Varying a nanobody against a phage minor tail protein

The target is a minor tail protein from Caudoviricetes, the tailed bacteriophages, and its sequence here may be just one domain. The binding site combines a helix face, a short strand, the acidic loop between them and a neighboring loop patch.

Target sequence: MGTSKQFSTTVPIEPDADIEAARWLARESFERTADNRGMKIHDYTETIVPAADIPPKMGEHLPLPIDAYVWYRFTAVGRVDDDLAAWFTAESQHRNEVNAHAKSV

Starting nanobody: ELQLVESGGGLVQAGGSLTVSCAASGRTSSIPAMGWSRQAPGKERELVAVINNYGGIKYADTVKGRFTISRDNAKNTLYLQMNSLKPEDTAMYYCAAIRASGYIRAYWGQGTQVTVSG

Predicted complex (target, then binder):
């Protein structure tokens, strides 16, 4: 099955936001990132994560309590394009994994 | 800080055209998307159109082919050109800006009324 990578992100969305627009924006950004990494997206999913399952640390810097947000987890499984993806997958992805580990505010 | 002011709404006959505008002022950086939503009396607010910083556009199925979203980055202004208007398009039209910095937040204007008669 060639090289496959799973990518995911969990995003808090304020309740007054247009949820459909926010989901679309997140999906477009996610698909563009995958395309830039030479991946062909398969198995794209969106799931709502209950606030009780969100680690308190993820909410430390948010202006509202954790349970005031709708938490969406966006997940994609991609197969790597051999000509470009080997270059992106090996060394250049190291920085992205470090940044993803350091949570955003 | 970020402020959105809609204008251009009004009364128009069915089949007619109208353009609404949204002027953004204040802290306008870091806005990955802007869009239009509308709300008719007794109904939930619905997304009409959204445009991102890369030229990606999404329309609601009910307006595809009739409405065009665009933005003028030099003027910080968002537009919605509405053609072939129907009475069903009657609603308060709201400009929205989506900021994404660790969480997603929307900023809303006060709305501009579009009424389609006939």
């Amino acid at each position: 099955m060639g090289t496959s990578k799973q990518f995911s992100t969990t995003v808090p969305i304020e309740p007054d936001a247009d949820i459909e627009a926010a989901r679309w924006l997140a999906r477009e950004s996610f698909e563009r990132t995958a395309d830039n990494r030479g991946m062909k997206i398969h198995d794209y999913t969106e799931t709502i994560v209950p606030a009780a399952d969100i680690p308190p640390k993820m909410g430390e810097h948010l202006p509202l309590p954790i349970d005031a947000y709708v938490w969406y987890r966006f997940t994609a499984v991609g197969r790597v394009d051999d000509d470009l993806a080997a270059w992106f997958t090996a060394e250049s992805q190291h920085r992205n994994e470090v940044n993803a580990h350091a949570k955003s505010v | 800080e970020l402020q959105l002011v809609e204008s251009g709404g009004g009364l128009v006959q069915a089949g007619g055209s109208l353009t609404v505008s949204c002027a953004a002022s204040g802290r306008t950086s870091s806005i990955p998307a802007m869009g239009w939503s509308r709300q008719a009396p007794g109904k939930e607010r619905e997304l009409v159109a959204v445009i991102n910083n890369y030229g990606g556009i999404k329309y609601a199925d009910t307006v595809k082919g009739r409405f065009t979203i665009s933005r003028d980055n030099a003027k910080n202004t968002l537009y919605l050109q509405m053609n072939s208007l129907k009475p069903e398009d009657t609603a308060m039209y709201y400009c929205a800006a989506i900021r994404a910095s660790g969480y997603i937040r929307a900023y809303w204007g006060q709305g501009t009324q579009v009424t389609v008669s006939g």

All structures and outcomes here are computed predictions, not measurements. Residues are numbered sequentially along each chain, not by an antibody scheme.

In the starting design, the nanobody's CDR1 and CDR2 loops cover target helix residues W24, L25 and R32. CDR3 runs along target residues V11 to E14, while the framework meets target D16, D18, E20 and A21. Each trial adds mutations to the running best, initially this design, and is ranked against it.

Trial 1 combines G56R, Y103P and I104T. In CDR2, G56 grazes target W24. In CDR3, Y103 lies against target P12, E14, L62, P63 and Y69, while I104 contacts target V11, I13 and A22 and forms backbone hydrogen bonds with P12 and E14. Predicted affinity is far lower, and no reliable pose emerges. Proline may distort the paired backbone and threonine may weaken the nonpolar contact, but neither effect is isolated.

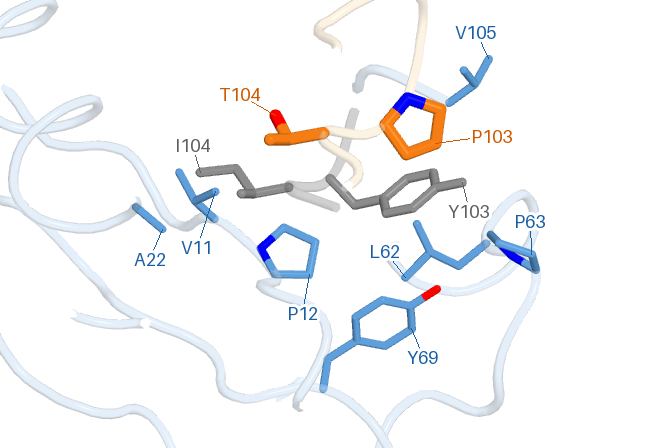
I104T and Y103P overlaid on the earlier pose, with old side chains gray, new ones orange and target residues, including V11, P12, A22 and Y69, blue. Only one of the repeated predictions is pictured each time, with dashes for its possible hydrogen bonds; the text goes by what most predictions agree on, which may be fewer bonds.

Trial 2 makes K58I in CDR2 and A106Y in CDR3, where the old residues touch target W24 and A17, respectively. The calculation strongly disfavors the pair and cannot place the nanobody with confidence. One possibility is that tyrosine needs more room than the target loop offers.

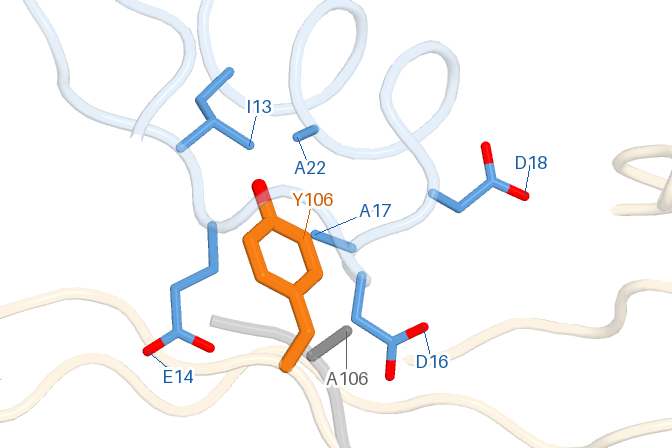
A106Y overlaid on the earlier pose near target D16, A17 and D18.

Trial 3 changes CDR3 with I98M and Y103A. I98 touches target A21, and Y103 spans the patch around target P12 and P63. The pair is predicted to strengthen binding, and both mutations enter the running best. M98 reaches target A21, A22 and L25, whereas A103 keeps only target P12 and Y69. Binder N52 gains a hydrogen bond to target E28, and binder S37 loses one to target D18. The longer, flexible methionine may fit the helix well enough to offset the missing ring.

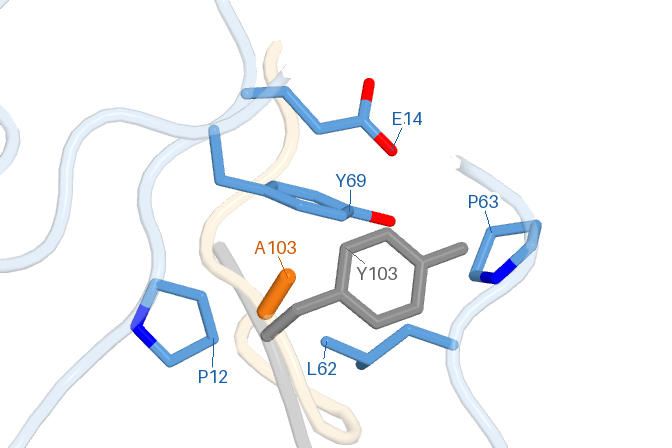
Y103A beside target P12, E14, L62, P63 and Y69.

Trial 4 introduces V50L, I104Y and R105Y. V50 in CDR2 rests against target W24, I104 pairs with the target strand, and R105 forms a salt bridge with target E14. The variant underperforms severely in silico and has no dependable pose. Tyrosine cannot replace the positive charge at 105 and may be too large at 104.

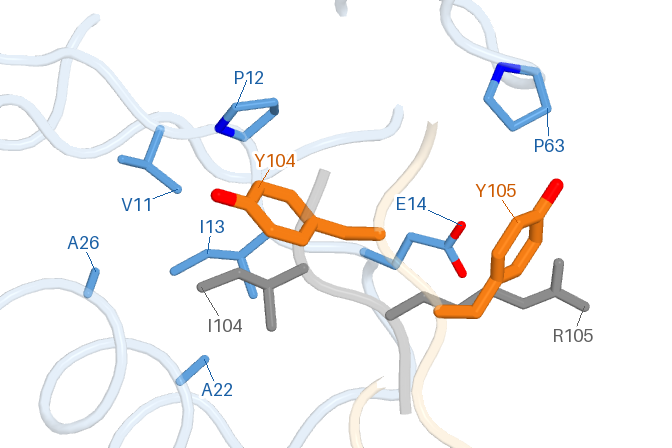
I104Y and R105Y overlaid on the earlier pose near target V11, I13, E14 and A22.

Trial 5 brings P32D, G56Y and A106S. P32 in CDR1 contacts target L25, G56 skims target W24, and A106 sits against target A17. Predicted affinity is higher, so all three are carried forward. D32 only brushes target L25, Y56 lies against target W24 and E28, and S106 adds a hydrogen bond to the backbone of target D18. Binder S37 regains its hydrogen bond, while binder N52 and W108 lose theirs to target E28 and D16. A small hydroxyl plausibly suits the loop backbone, though any of the mutations could contribute.

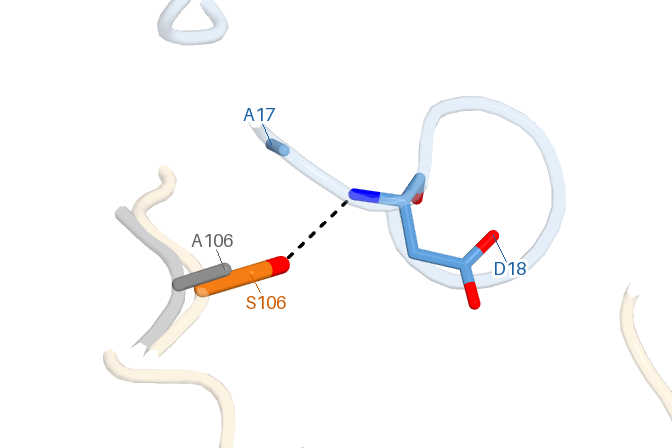
A106S beside target A17 and D18.

Trial 6 applies D32K, V50F and I57L. D32 is at the edge of target L25, while V50 contacts target W24 and I57 only grazes it. The set is predicted to weaken binding. F50 also reaches target A21, and binder L47 and N52 gain hydrogen bonds, but binder Y56 loses target W24 and K58 loses a contact with target E20. K32 and L57 stay peripheral. The phenyl ring may crowd its CDR2 neighbors, although the charge reversal could also matter.

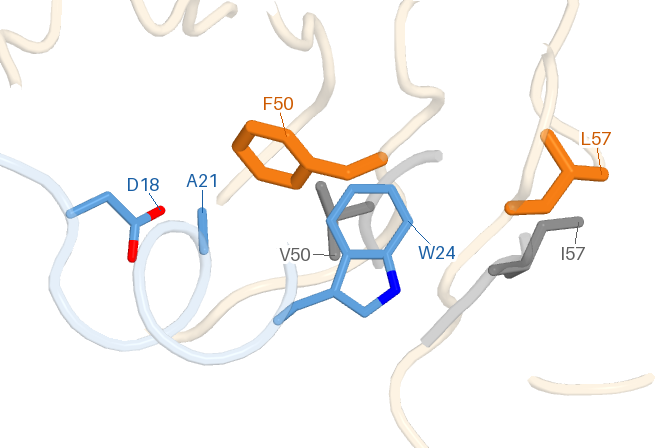
V50F and I57L beside target D18, A21 and W24.

Trial 7 pairs K58Y with I104H. K58 lies along target E20 and W24, and I104 sits among target V11, I13 and A22. Predicted affinity is much lower, with no trustworthy pose. A polar imidazole is probably a poor substitute for isoleucine in these nonpolar surroundings.

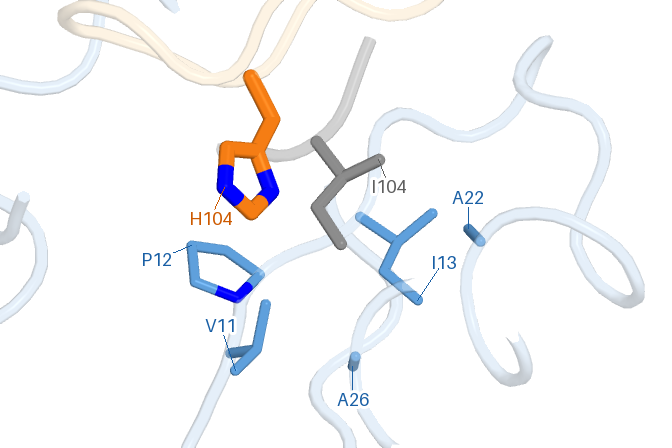
I104H overlaid on the earlier pose near target V11, I13 and A22.

Trial 8 makes R105H and S106A. R105 contacts target E14, and S106 touches target A17 and bonds to the D18 backbone. The changes are predicted to be highly damaging and leave the pose uncertain. Because earlier designs dock with alanine at 106, suspicion falls more on losing the long, positive arginine beside an acidic residue.

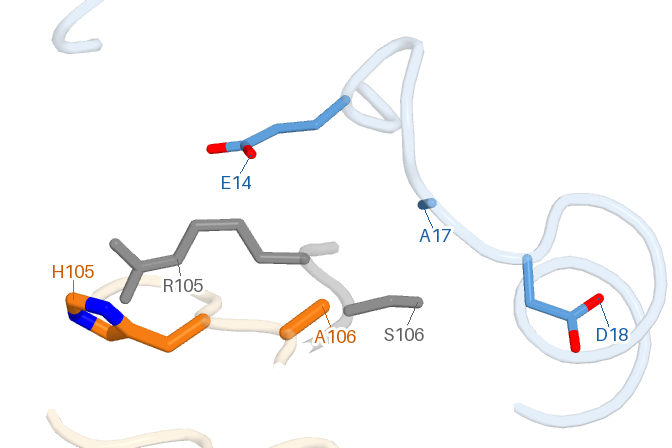
S106A and R105H overlaid on the earlier pose near target E14, A17 and D18.

Trial 9 combines I57V, at the fringe of target W24, with S106I, which replaces the serine at target A17 and D18. The variant is strongly disfavored by the calculation, which gives no convincing placement. Isoleucine removes the hydroxyl and puts a branched group near the loop backbone, a likelier problem than trimming a peripheral side chain.

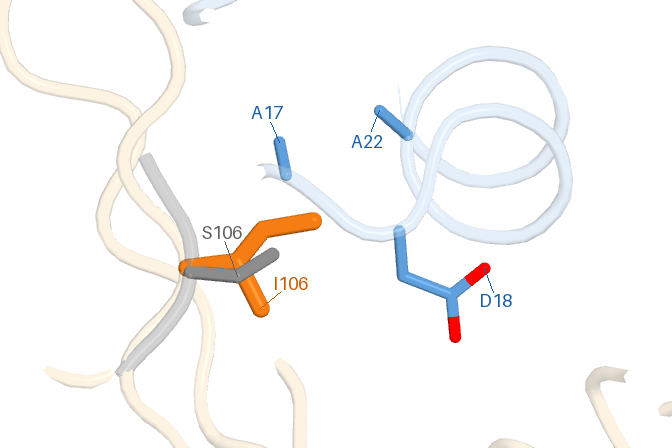
S106I overlaid on the earlier pose near target A17, D18 and A22.

Trial 10 alters CDR3 with G102L and S106N. G102 hardly reaches target P12, while S106 bonds to the target D18 backbone. The pair underperforms in silico. L102 meets target H61 and binder W108 recovers its hydrogen bond to target D16, but binder M98 loses target A22. N106 keeps target A17 without the backbone bond, suggesting that polarity at this position needs the right geometry.

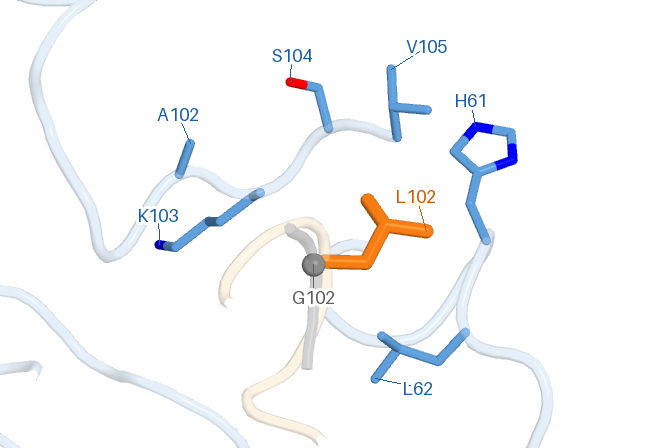
G102L with nearby target residues, including H61 and L62.

Trial 11 introduces D32F and K58H. D32 brushes target L25, and K58 contacts target E20 and W24. Predicted affinity is lower. F32 settles against target L25, while H58 keeps target W24 but loses E20. Giving up lysine near a carboxylate may cost more than the new nonpolar contact returns.

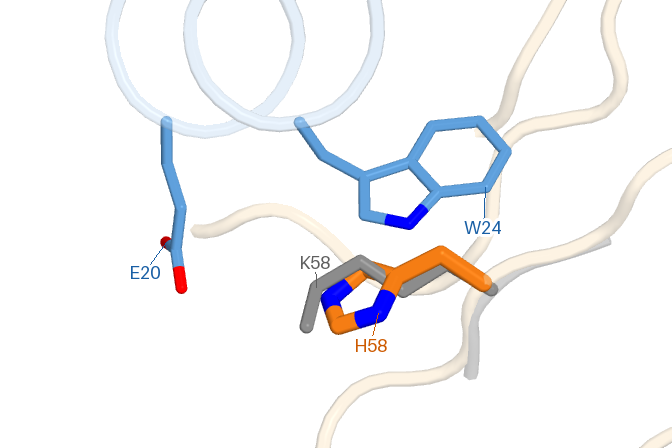
K58H beside target E20 and W24.

Trial 12 changes CDR2 with Y54W and K58S. Y54 leans on target R32, and K58 on target E20 and W24. Together they are predicted to weaken binding greatly. W54 finds no consistent partner and S58 retains only target W24. Binder Y56 also loses target W24, and binder I104 loses target I13. Such scattered losses suggest that the whole nanobody sits less snugly.

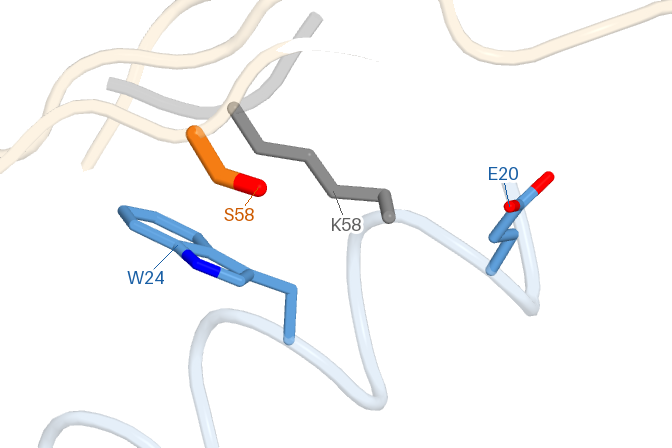
K58S beside target E20 and W24.

Trial 13 makes I51R and S106M. I51 in CDR2 scarcely meets target W24, and S106 sits at target A17 and D18. The calculation heavily disfavors the variant, and its pose is unreliable. Methionine cannot reproduce serine's hydrogen bond, while arginine at a usually inward-facing position may disturb the nanobody's fold.

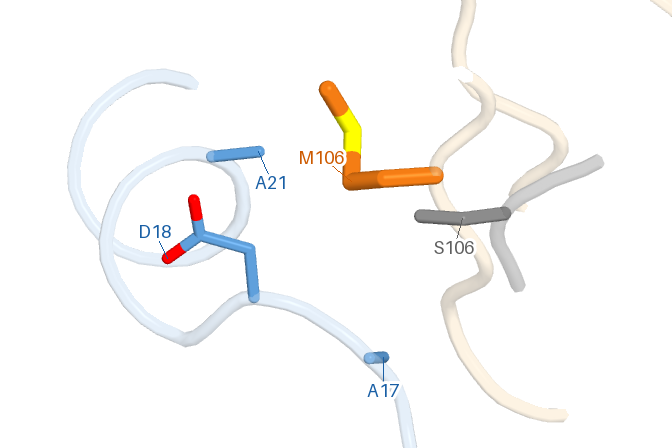
S106M beside target A17, D18 and A21.

Trial 14 pairs Y56P with I57L. Y56 covers target W24 and E28, and I57 grazes that tryptophan. Predicted affinity drops steeply, with no clear docking arrangement. Since the trial 6 variant keeps a pose with leucine at 57, proline's restriction of the CDR2 backbone is the likelier cause.

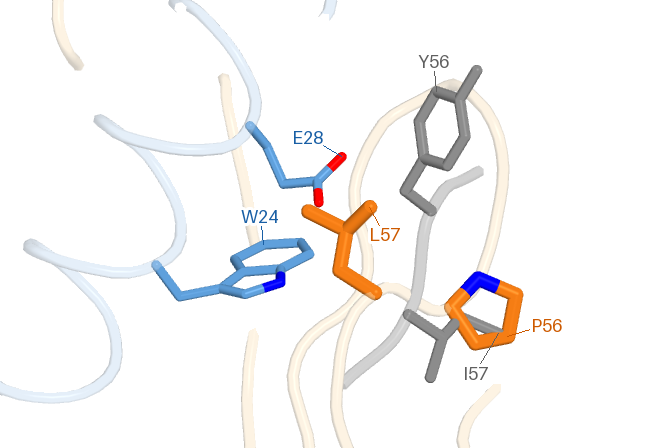
I57L and Y56P overlaid on the earlier pose near target W24 and E28.

Trial 15 applies A33W and Y56V. A33 in CDR1 touches target L25, and Y56 touches target W24 and E28. The variant falls far behind in silico and cannot be placed reliably. Tryptophan may not fit where a methyl group meets the helix, though valine could share the blame.

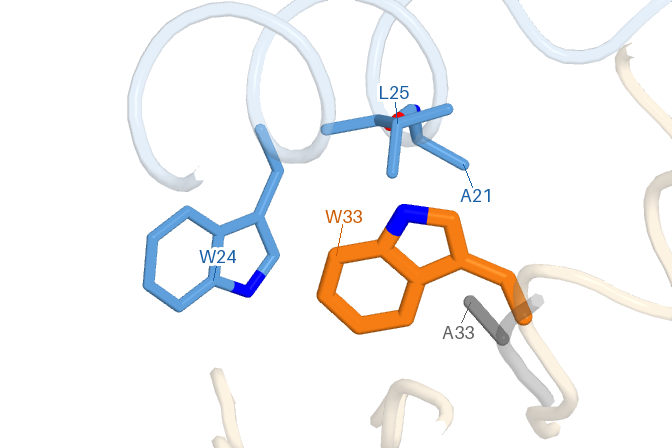
A33W beside target A21, W24 and L25.

Trial 16 changes CDR3 with M98H, I104D and S106V. M98 contacts target A21, A22 and L25, I104 holds the target strand, and S106 bonds to target D18. The combination is predicted to be very damaging and yields no credible pose. Aspartate would put a charge among nonpolar side chains and valine lacks a hydroxyl, so several explanations fit.

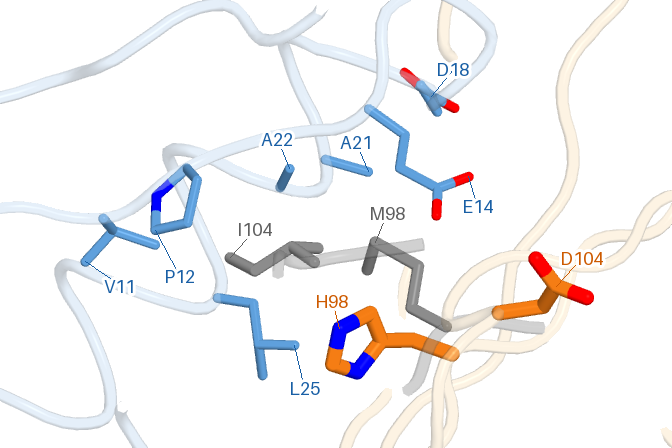
I104D and M98H overlaid on the earlier pose near target V11, A21, A22 and L25.

Trial 17 makes Y56G and A103Y, returning both positions to their starting residues. Y56 contacts target W24 and E28, and A103 contacts target P12 and Y69. The variant outperforms the running best in silico and replaces it. G56 only skims target W24, but Y103 again spans target P12, E14, L62, P63 and Y69. An aromatic ring seems more useful on this broad patch than at 56, where glycine may also ease the CDR2 turn.

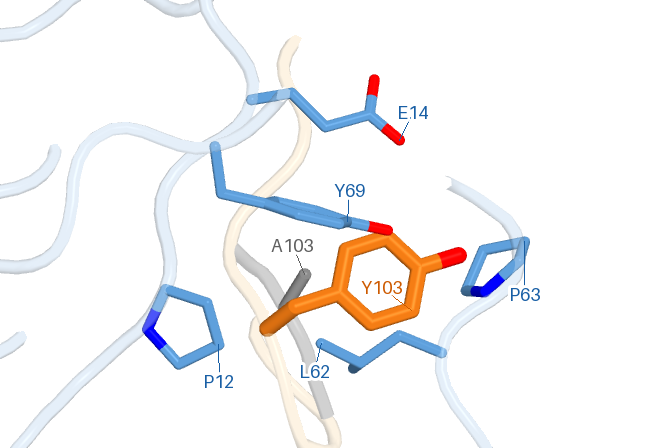
A103Y beside target P12, E14, L62, P63 and Y69.

Trial 18 combines A33G, K58Y and M98H. A33 touches target L25, K58 touches target W24, and M98 covers target A21, A22 and L25. The set is predicted to be tolerated, ranking about level, and the running best stays. G33 nearly loses target L25 as binder V50 gains it, Y58 keeps target W24, and H98 meets target D18, A21 and L25. Small gains and losses may cancel. This tolerance suggests that K58Y and M98H are not the main problems in trials 7 and 16, both of which also replace I104.

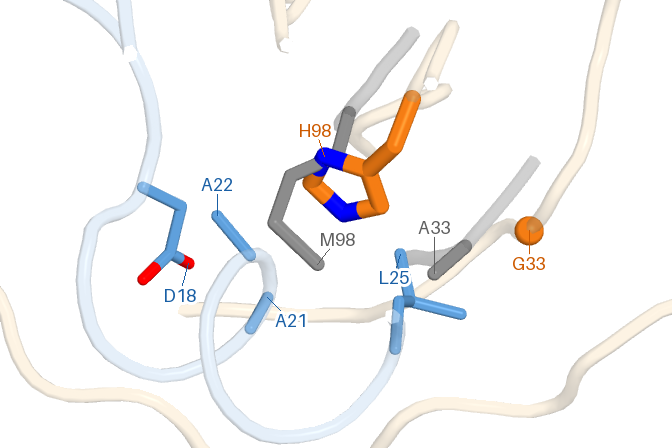
M98H and A33G beside target D18, A21, A22 and L25.

The overall best is the design from trial 17: ELQLVESGGGLVQAGGSLTVSCAASGRTSSIDAMGWSRQAPGKERELVAVINNYGGIKYADTVKGRFTISRDNAKNTLYLQMNSLKPEDTAMYYCAAMRASGYIRSYWGQGTQVTVSG

It differs from the start by P32D, I98M and A106S. Its predicted affinity is far higher, though no mutation is tested alone and the modelled interface is only moderately confident.

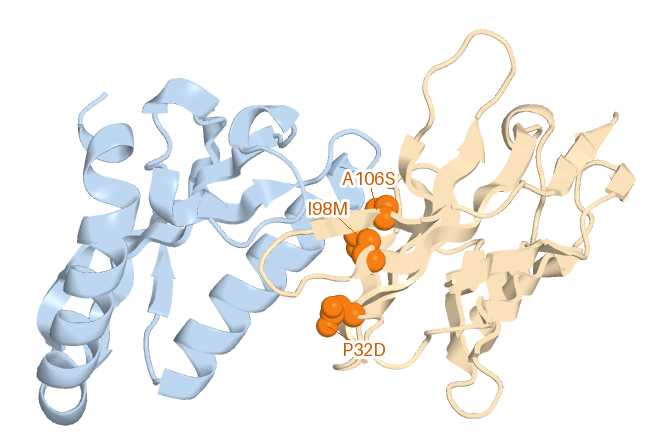
The final complex, with the target pale blue, the binder pale orange and side chains that differ from the start as orange spheres.

Against this target, the predictions favor a CDR3 that pairs its backbone with the target strand. It carries tyrosine at 103 for the patch around target P63, isoleucine at 104 for target V11, I13 and A22, and arginine at 105 for target E14. Position 106 is best kept small, with serine able to bond to the target D18 backbone. Methionine at 98 suits the nonpolar helix face, and histidine is tolerated in one combination.

Along the helix, the predictions favor compact binder residues at 33 and 50, a long or aromatic side chain at 58 against target W24, asparagine at 52 for target E28, and tyrosine at 54 for target R32. Framework S37 and W108 hold the acidic loop. The changes to avoid, all judged in combination, are replacing binder I104 or R105, enlarging 106 beyond serine, adding bulk at 33, 50 or 54, and placing proline at 56 or 103.